A minibinder against a Patescibacteria phosphoglycerate mutase

The binder covered an exposed β-strand near the C-terminus of the target, together with a neighbouring loop and helix. The target was a phosphoglycerate mutase from the Patescibacteria group, possibly just one domain of it, and the binder had 87 residues.

The target sequence: MKTRFIIFRHGQTDWNADRRVMGRNDIPLNEIGKEQAERLALRLIKENVDVFYSSPLKRATETASVVASKHGKQPIVMNDLIEMSLGKFEGKTKTERVAMFPEFNPANDEHRSKMSMETFSDWISKLKKQTIPILLKNHTGQTIALSTHDQKMRAILVALGMPEKIKEEVLKNSAVSIIELNNKQINIICHNNISHLE

The starting binder: STETPDGTTDVTEEVEVDGDDRRYTFDVTWINYKDNNKVDTATLVVDDTPDGRTFTVTWSDLDDEAGIQVIWDAFLDLEKKHGVPLI

This is the structural model for those sequences.
């Protein structure tokens, strides 16, 4: 039985437009982000989605609600989809972050720990050993949509068996990745795709 | 075949051509010297058609994260070598 994951990042917020990192700060979608969510919803209308989960943060629930409404459904909040804590960088612009830590590498867990950020290794382990097995158990052979955030989406994709190089990749606002699992087989349908915005 | 202090990676490749359709099959075997010569394998099938490209990976052990990433590195090197973008 194939289980299909449709994973997407929330639409744009004003802090995205200002290159200001959010982490756990609860910033809502801006007007561009609402339009991105609508275009994502129209793209996904042809998918037979059985269940929608969302991060508890507004930007993700707003995106998820727009998508889920086209399927006559409402998203279920899943705390494990919340954006990674970005510690001392939360609220900082790119210029401010470079001044604070010029050689910062967001994929480097030692760098992340120095800034009191959650690490990729901890989340990849939790997702692989707890979160994903629970989703597979509850939704065997179903299509699961996950509304989440840039860094958490990277962690989810690696936990699903994609390359660790994804930790270095910036995932675009409203981008979608579609992964199918069948036993030990992984089918990559698309990744970091924004064709609905073009 | 590639050997490092940590292990060996052996790769086999096949391509099937049917009109404008291409199917690439890459088989990778990795032997982990640091883990009692544990063997991990994976097969990557790339279906490259005018309608698009899809990727299917079949793993011997999805619980061995180190093995998964070593094998991904080998697949990504093959991608560069053959001009078949994977990600």
């Amino acid at each position: 039985m194939k289980t299909r994951f449709i994973i997407f990042r929330h639409g744009q917020t004003d802090w995205n437009a200002d290159r200001r990192v959010m982490g756990r700060n609860d910033i809502p979608l801006n007007e561009i982000g609402k339009e991105q969510a609508e275009r994502l919803a129209l793209r996904l209308i042809k998918e037979n989605v059985d269940v929608f989960y969302s991060s508890p943060l507004k930007r993700a629930t707003e995106t998820a609600s727009v998508v889920a409404s086209k399927h006559g459904k409402q998203p279920i909040v899943m705390n494990d989809l919340i954006e990674m804590s970005l510690g001392k960088f939360e609220g900082k612009t790119k210029t401010e972050r470079v001044a604070m830590f010029p050689e910062f590498n967001p994929a480097n867990d030692e760098h992340r720990s120095k800034m009191s950020m959650e690490t990729f290794s901890d989340w990849i382990s939790k997702l692989k050993k707890q979160t994903i097995p629970i989703l597979l158990k509850n939704h065997t052979g179903q299509t699961i949509a996950l509304s989440t955030h840039d860094q958490k989406m990277r962690a989810i994709l690696v936990a699903l068996g994609m390359p660790e190089k994804i930790k270095e990749e910036v995932l675009k606002n409203s981008a979608v990745s579609i992964i199918e699992l069948n036993n030990k087989q992984i089918n990559i349908i698309c990744h970091n795709n924004i064709s609905h915005l073009e | 075949s590639t050997e490092t202090p940590d292990g060996t990676t052996d790769v086999t490749e096949e391509v099937e051509v049917d009109g404008d359709d291409r199917r690439y099959t890459f088989d990778v075997t990795w032997i982990n010297y640091k883990d009692n010569n544990k063997v991990d394998t994976a097969t990557l099938v790339v279906d490259d058609t005018p309608d698009g490209r899809t990727f299917t990976v079949t793993w011997s052990d999805l619980d061995d994260e180190a093995g998964i990433q070593v094998i991904w590195d080998a697949f990504l090197d093959l991608e560069k070598k053959h001009g078949v973008p994977l990600i």

Nothing here was measured: the structures were computed, and each change in binding reflects how a prediction judged that variant's interface. All replacements were in the binder, and every residue numbered above 100 belongs to the target.

At the start, the binder's fifth strand paired with the target's strand, with F55, V57 and W59 making backbone hydrogen bonds to I188, I186 and K184. The binder's first helix set Q69, W72 and L76 against the target's G161 to K165, while E65 formed a salt bridge with K128. This design served as the current lead.

What T56→I, W59→Y and W72→M did to predicted binding was weaken it greatly. On the strand, T56 had rested on the target's Q185 and W59 against I186. The helical W72 had hydrogen-bonded to the G161 backbone and lain against M162, P163 and I188. Methionine has neither the broad ring nor its hydrogen-bond donor, which may have mattered, but the candidate could not be placed reliably and the three effects were inseparable.

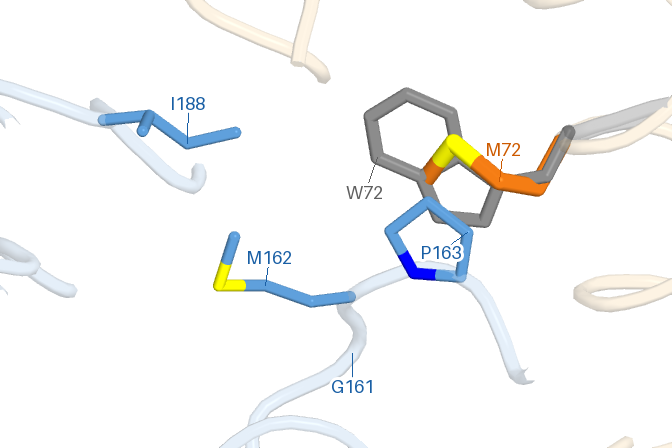
W72→M overlaid on the earlier pose near G161, M162, P163 and I188, with the old side chain gray, the new one orange and target residues blue. Here and below, any dashes link polar atoms that lie close in one sampled model; the discussion ignores those that don't recur across predictions.

T58→N, L76→T and I87→S: a much worse binder, by prediction. T58, on the strand, had only grazed the target, whereas the helical L76 had leaned on K165 and the terminal I87 on P163 and H191. No dependable pose emerged. Trading two hydrophobic side chains for small polar ones plausibly left that patch poorly covered.

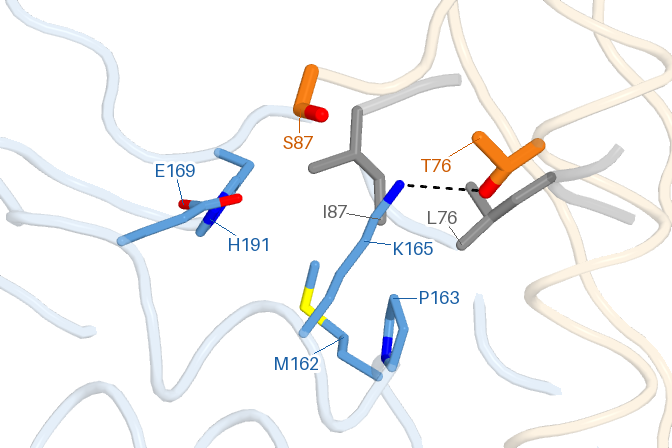
I87→S and L76→T with the target's M162, P163, K165, E169 and H191.

With F55→L, L62→T and Q69→M, the binder appeared in the model to bind far more tightly. L55 kept the backbone bond and packing with the target's I188, and T62, in the loop after the strand, rested on K184 as leucine had. M69 gave up glutamine's hydrogen bonds to the M162 and E164 backbone and made no lasting contact. The binder's E65 no longer sat close to the like-charged E164, which may have helped, though the contacts hardly explained so large a gain. This candidate became the current lead.

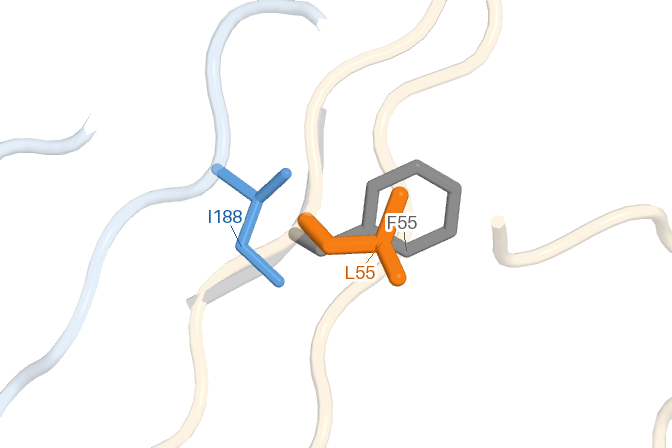
F55→L beside the target's I188.

The next candidate carried D40→L, M69→Q and K80→E, and was predicted to bind the target more readily. The restored Q69 lay against the target's E164 and hydrogen-bonded to its backbone, as an amide can and methionine's side chain cannot. V57 also gained packing on I186. Positions 40, on the fourth strand, and 80, on the helix, had no persistent target contact before or after. Glutamine was thus the most visible explanation, though it was not tested alone. All three replacements passed into the current lead.

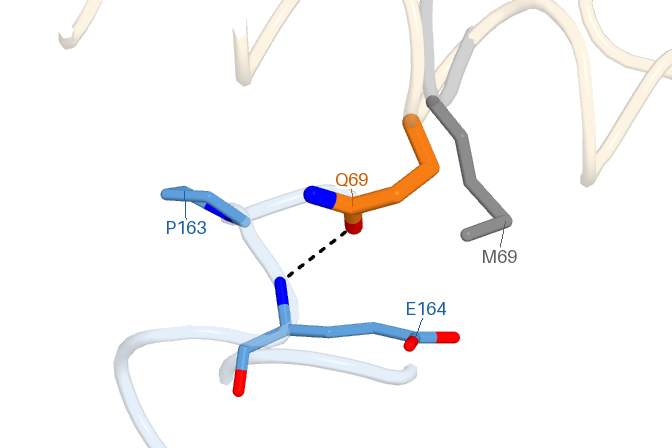
M69→Q with the target's P163 and E164.

The expected effect on affinity of L55→M, V57→L and D61→E was strongly detrimental. L55 and V57 had paired with and rested against the target's I188 and I186, while D61 in the loop merely brushed K184. The model found no convincing arrangement for the complex. Valine's β-branched shape suits a strand, so losing it may have unsettled the pairing.

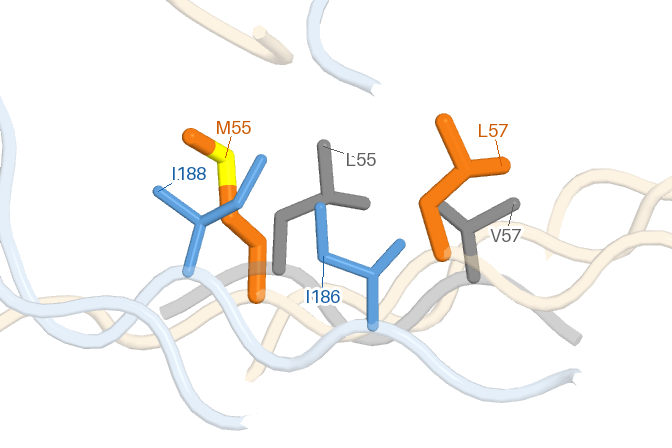
L55→M and V57→L overlaid on the earlier pose beside the target's I186 and I188.

What L55→F, D61→M and Q69→E did to computed binding was weaken it sharply. F55 kept the contacts with the target's I188, and M61 lost the faint touch on K184. E69 still bonded to the backbone of E164 but brought a negative charge close to that acidic residue, making repulsion a reasonable suspect. Elsewhere, L76 came off P163 and I87 picked up H191.

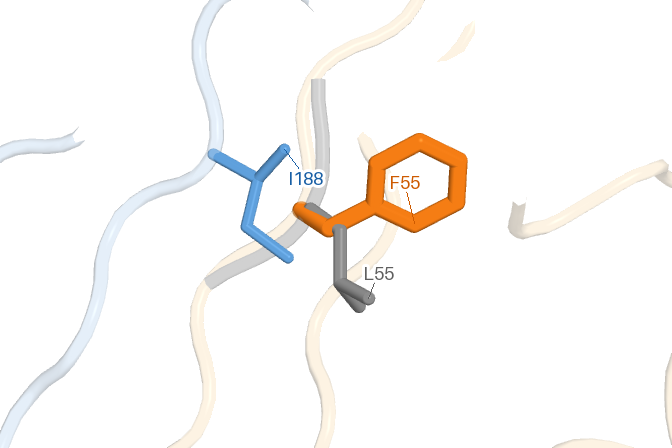
L55→F next to the target's I188.

R53→Y, L55→P and E65→D: a far poorer binder in the prediction. R53 had scarcely reached the target's I189, but L55 had been backbone-bonded to I188 and E65 salt-bridged to K128. No pose could be trusted. Proline lacks the backbone NH used in strand pairing, and aspartate has a shorter reach than glutamate, so either could have contributed.

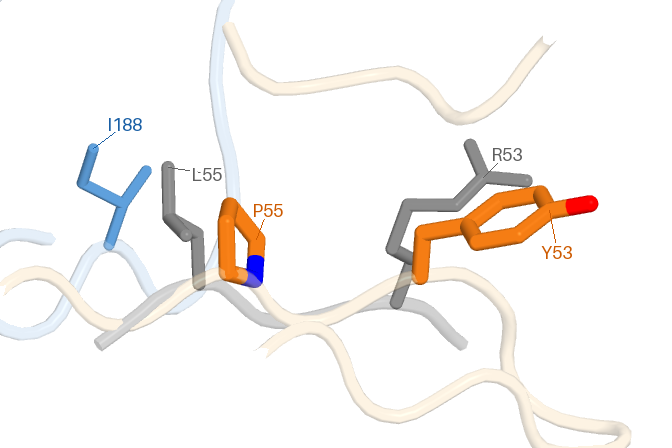
L55→P and R53→Y overlaid on the earlier pose, with the target's I188.

With L55→F alone, the binder appeared to bind more tightly in the model. Phenylalanine made the same kinds of contact with the target's I188 as leucine, but the binder's tail shifted: L86 gained M162 and P163, and I87 moved from P163 to K165. The larger ring may have helped seat the tail. This candidate became the current lead. It also suggested that the earlier loss with L55→F came from D61→M, Q69→E or the combination, and that the earlier gain with F55→L owed more to its companion replacements.

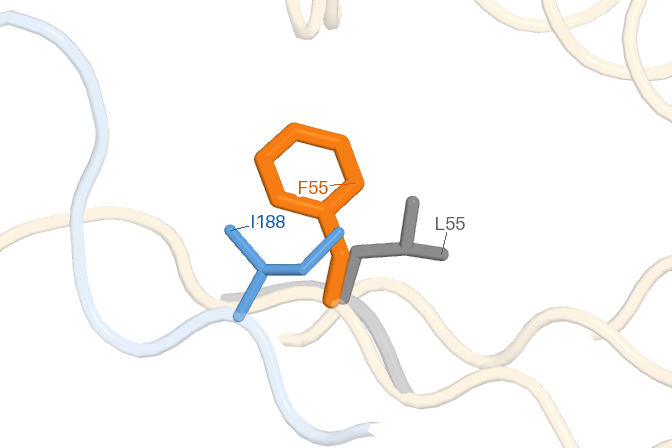
The single replacement L55→F against the target's I188.

Given R53→S, the binder was predicted to bind about as before. Arginine and serine alike only skimmed the target's I189, so the long, charged side chain apparently added little at this end of the strand. The current lead kept R53.

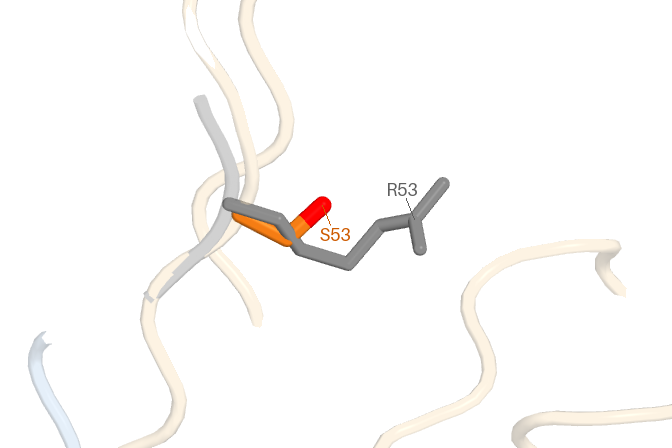
R53→S, with no target residue near enough to be drawn.

The expected effect on affinity of T54→I, F55→L and L86→E was detrimental. I54 rested on the target's I189 as threonine had, and L55 held on to I188. L86, however, had nestled among M162, P163, I188 and H191, and glutamate kept none of these contacts, while I87 lost K165 and I166. A charge probably suited this largely nonpolar patch badly, although giving up F55 could itself account for the decline.

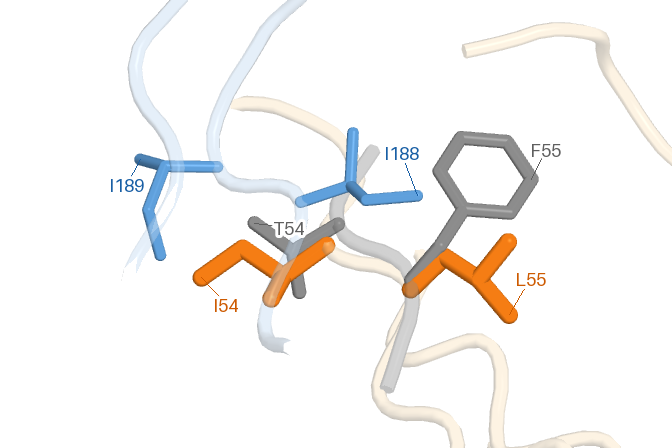
F55→L and T54→I with the target's I188 and I189.

What R53→E, V57→A and W72→F did to modelled binding was weaken it severely, and the candidate had no reliable placement. Position 53 had already tolerated serine, though not yet an acid. Alanine is a poorer strand former than V57, which had paired with the target's I186. Phenylalanine kept a ring to offer M162 and P163 but could not make tryptophan's hydrogen bond to G161. Either loss might have been responsible.

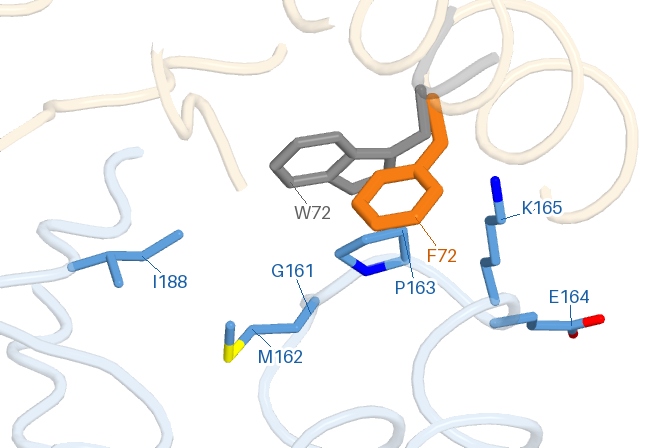
W72→F overlaid on the earlier pose, with the target's G161 to K165 and I188.

F55→L, W59→D and T62→E: a much weaker predicted binder. The backbone bonds from positions 55 and 59 to the target's I188 and K184 survived, but E62 only grazed N183 and K184, with no salt bridge to the lysine. L86 left M162, P163 and I188. New packing by E65 on K128, W72 on I188 and I87 on P163 apparently did not compensate. Preserving the strand pairing was not sufficient here.

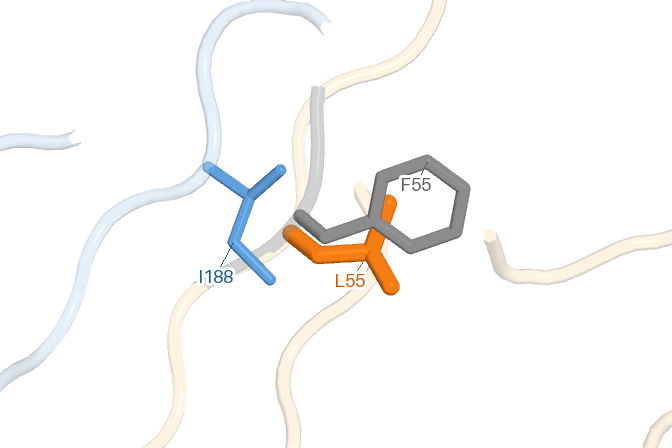
F55→L alongside the target's I188.

With T56→V, W72→L and I87→L, the binder appeared to bind far less tightly, and the model could not settle on a pose. In the current lead, T56 lay on the target's Q185 and hydrogen-bonded to N187, W72 bonded to G161, and I87 rested on K165 and I166. The new side chains were all hydrophobic, but valine and leucine could supply neither hydrogen bond, a possible reason for the drop.

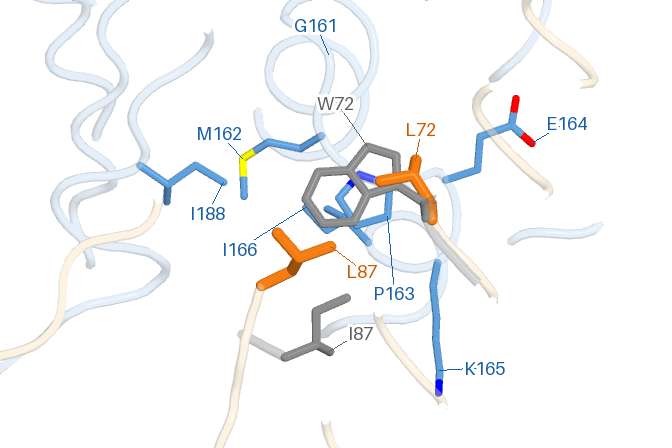
I87→L and W72→L overlaid on the earlier pose, with the target's G161 to I166 and I188.

Carrying W59→Y, Q69→L and L76→Q, the binder was predicted to bind much less readily, again without a credible pose. W59 had paired with the target's K184 through its backbone. On the helix, leucine removed the amide that bonded to E164, and glutamine put a polar group where L76 had covered P163 and K165. The swap may have mismatched both sites, though methionine had been tolerated at 69.

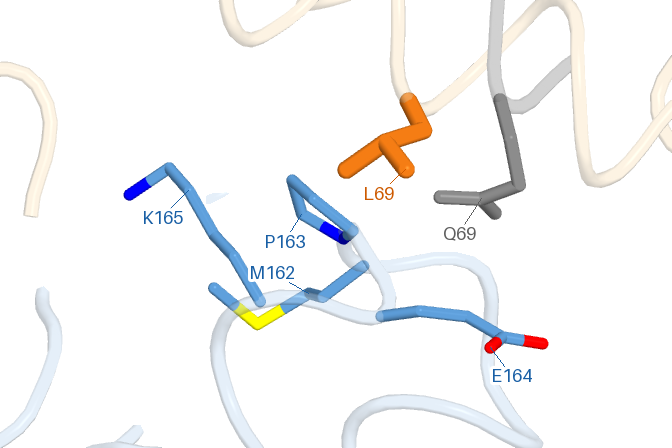
Q69→L with the target's M162, P163, E164 and K165.

The expected effect on affinity of F55→Y, T56→N and Q69→R was heavily detrimental. Y55 retained the contacts with the target's I188, N56 hydrogen-bonded to Q185 instead of N187, and R69 traded glutamine's backbone bond and packing for a salt bridge with E164. Those contacts looked reasonable and did not readily explain the result. L86 again lost M162 and P163, hinting that the tail mattered more than the new charge pair.

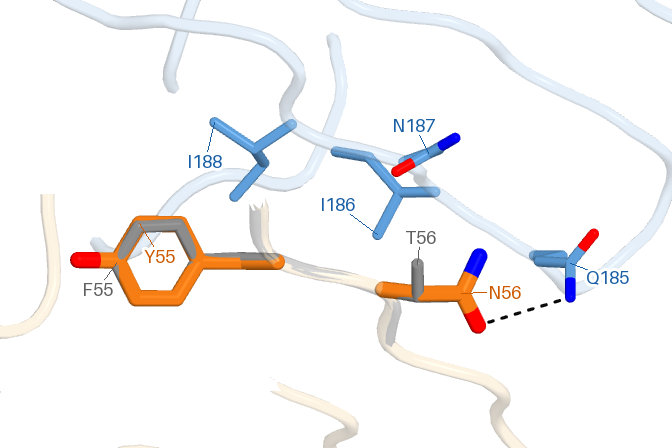
F55→Y and T56→N with the target's Q185, I186, N187 and I188.

The best design was therefore the candidate made by L55→F alone, with a confidently modelled interface and far better predicted binding than the start. Since positions 55 and 69 had reverted, it differed only by D40→L, L62→T and K80→E. Of these, only T62 touched the target, and none was tested singly.

The final binder: STETPDGTTDVTEEVEVDGDDRRYTFDVTWINYKDNNKVLTATLVVDDTPDGRTFTVTWSDTDDEAGIQVIWDAFLDLEEKHGVPLI

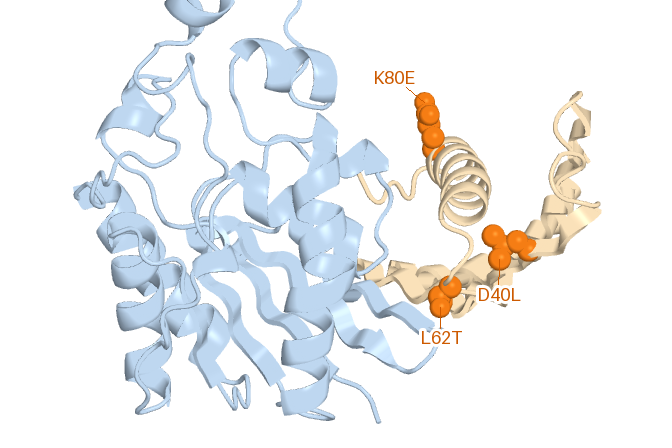
The whole final complex, with the target pale blue, the binder pale orange and side chains that differ from the start as orange spheres.

For this target, the predictions favored a binder strand paired with K184, I186 and I188 through positions 59, 57 and 55. Phenylalanine over leucine at 55 was the one gain traced to a single replacement. The best design also kept valine at 57, tryptophan at 59, and threonines at 56, 58 and 62 facing the target's N187, Q185 and K184. On the helix, the predictions favored glutamate at 65 for K128, a neutral amide at 69 for the E164 backbone, and tryptophan at 72 to bond with G161 and cover M162 and P163. They also favored hydrophobic side chains at 76, 86 and 87, with L86 seated among the target's M162, P163, I188 and H191. Position 53 tolerated a much smaller residue.

The predictions argued against proline in the paired strand, an acid at 69 beside E164, polar residues on the hydrophobic patch, and replacing W72. Those warnings are inferences, since each came from candidates with several replacements at once.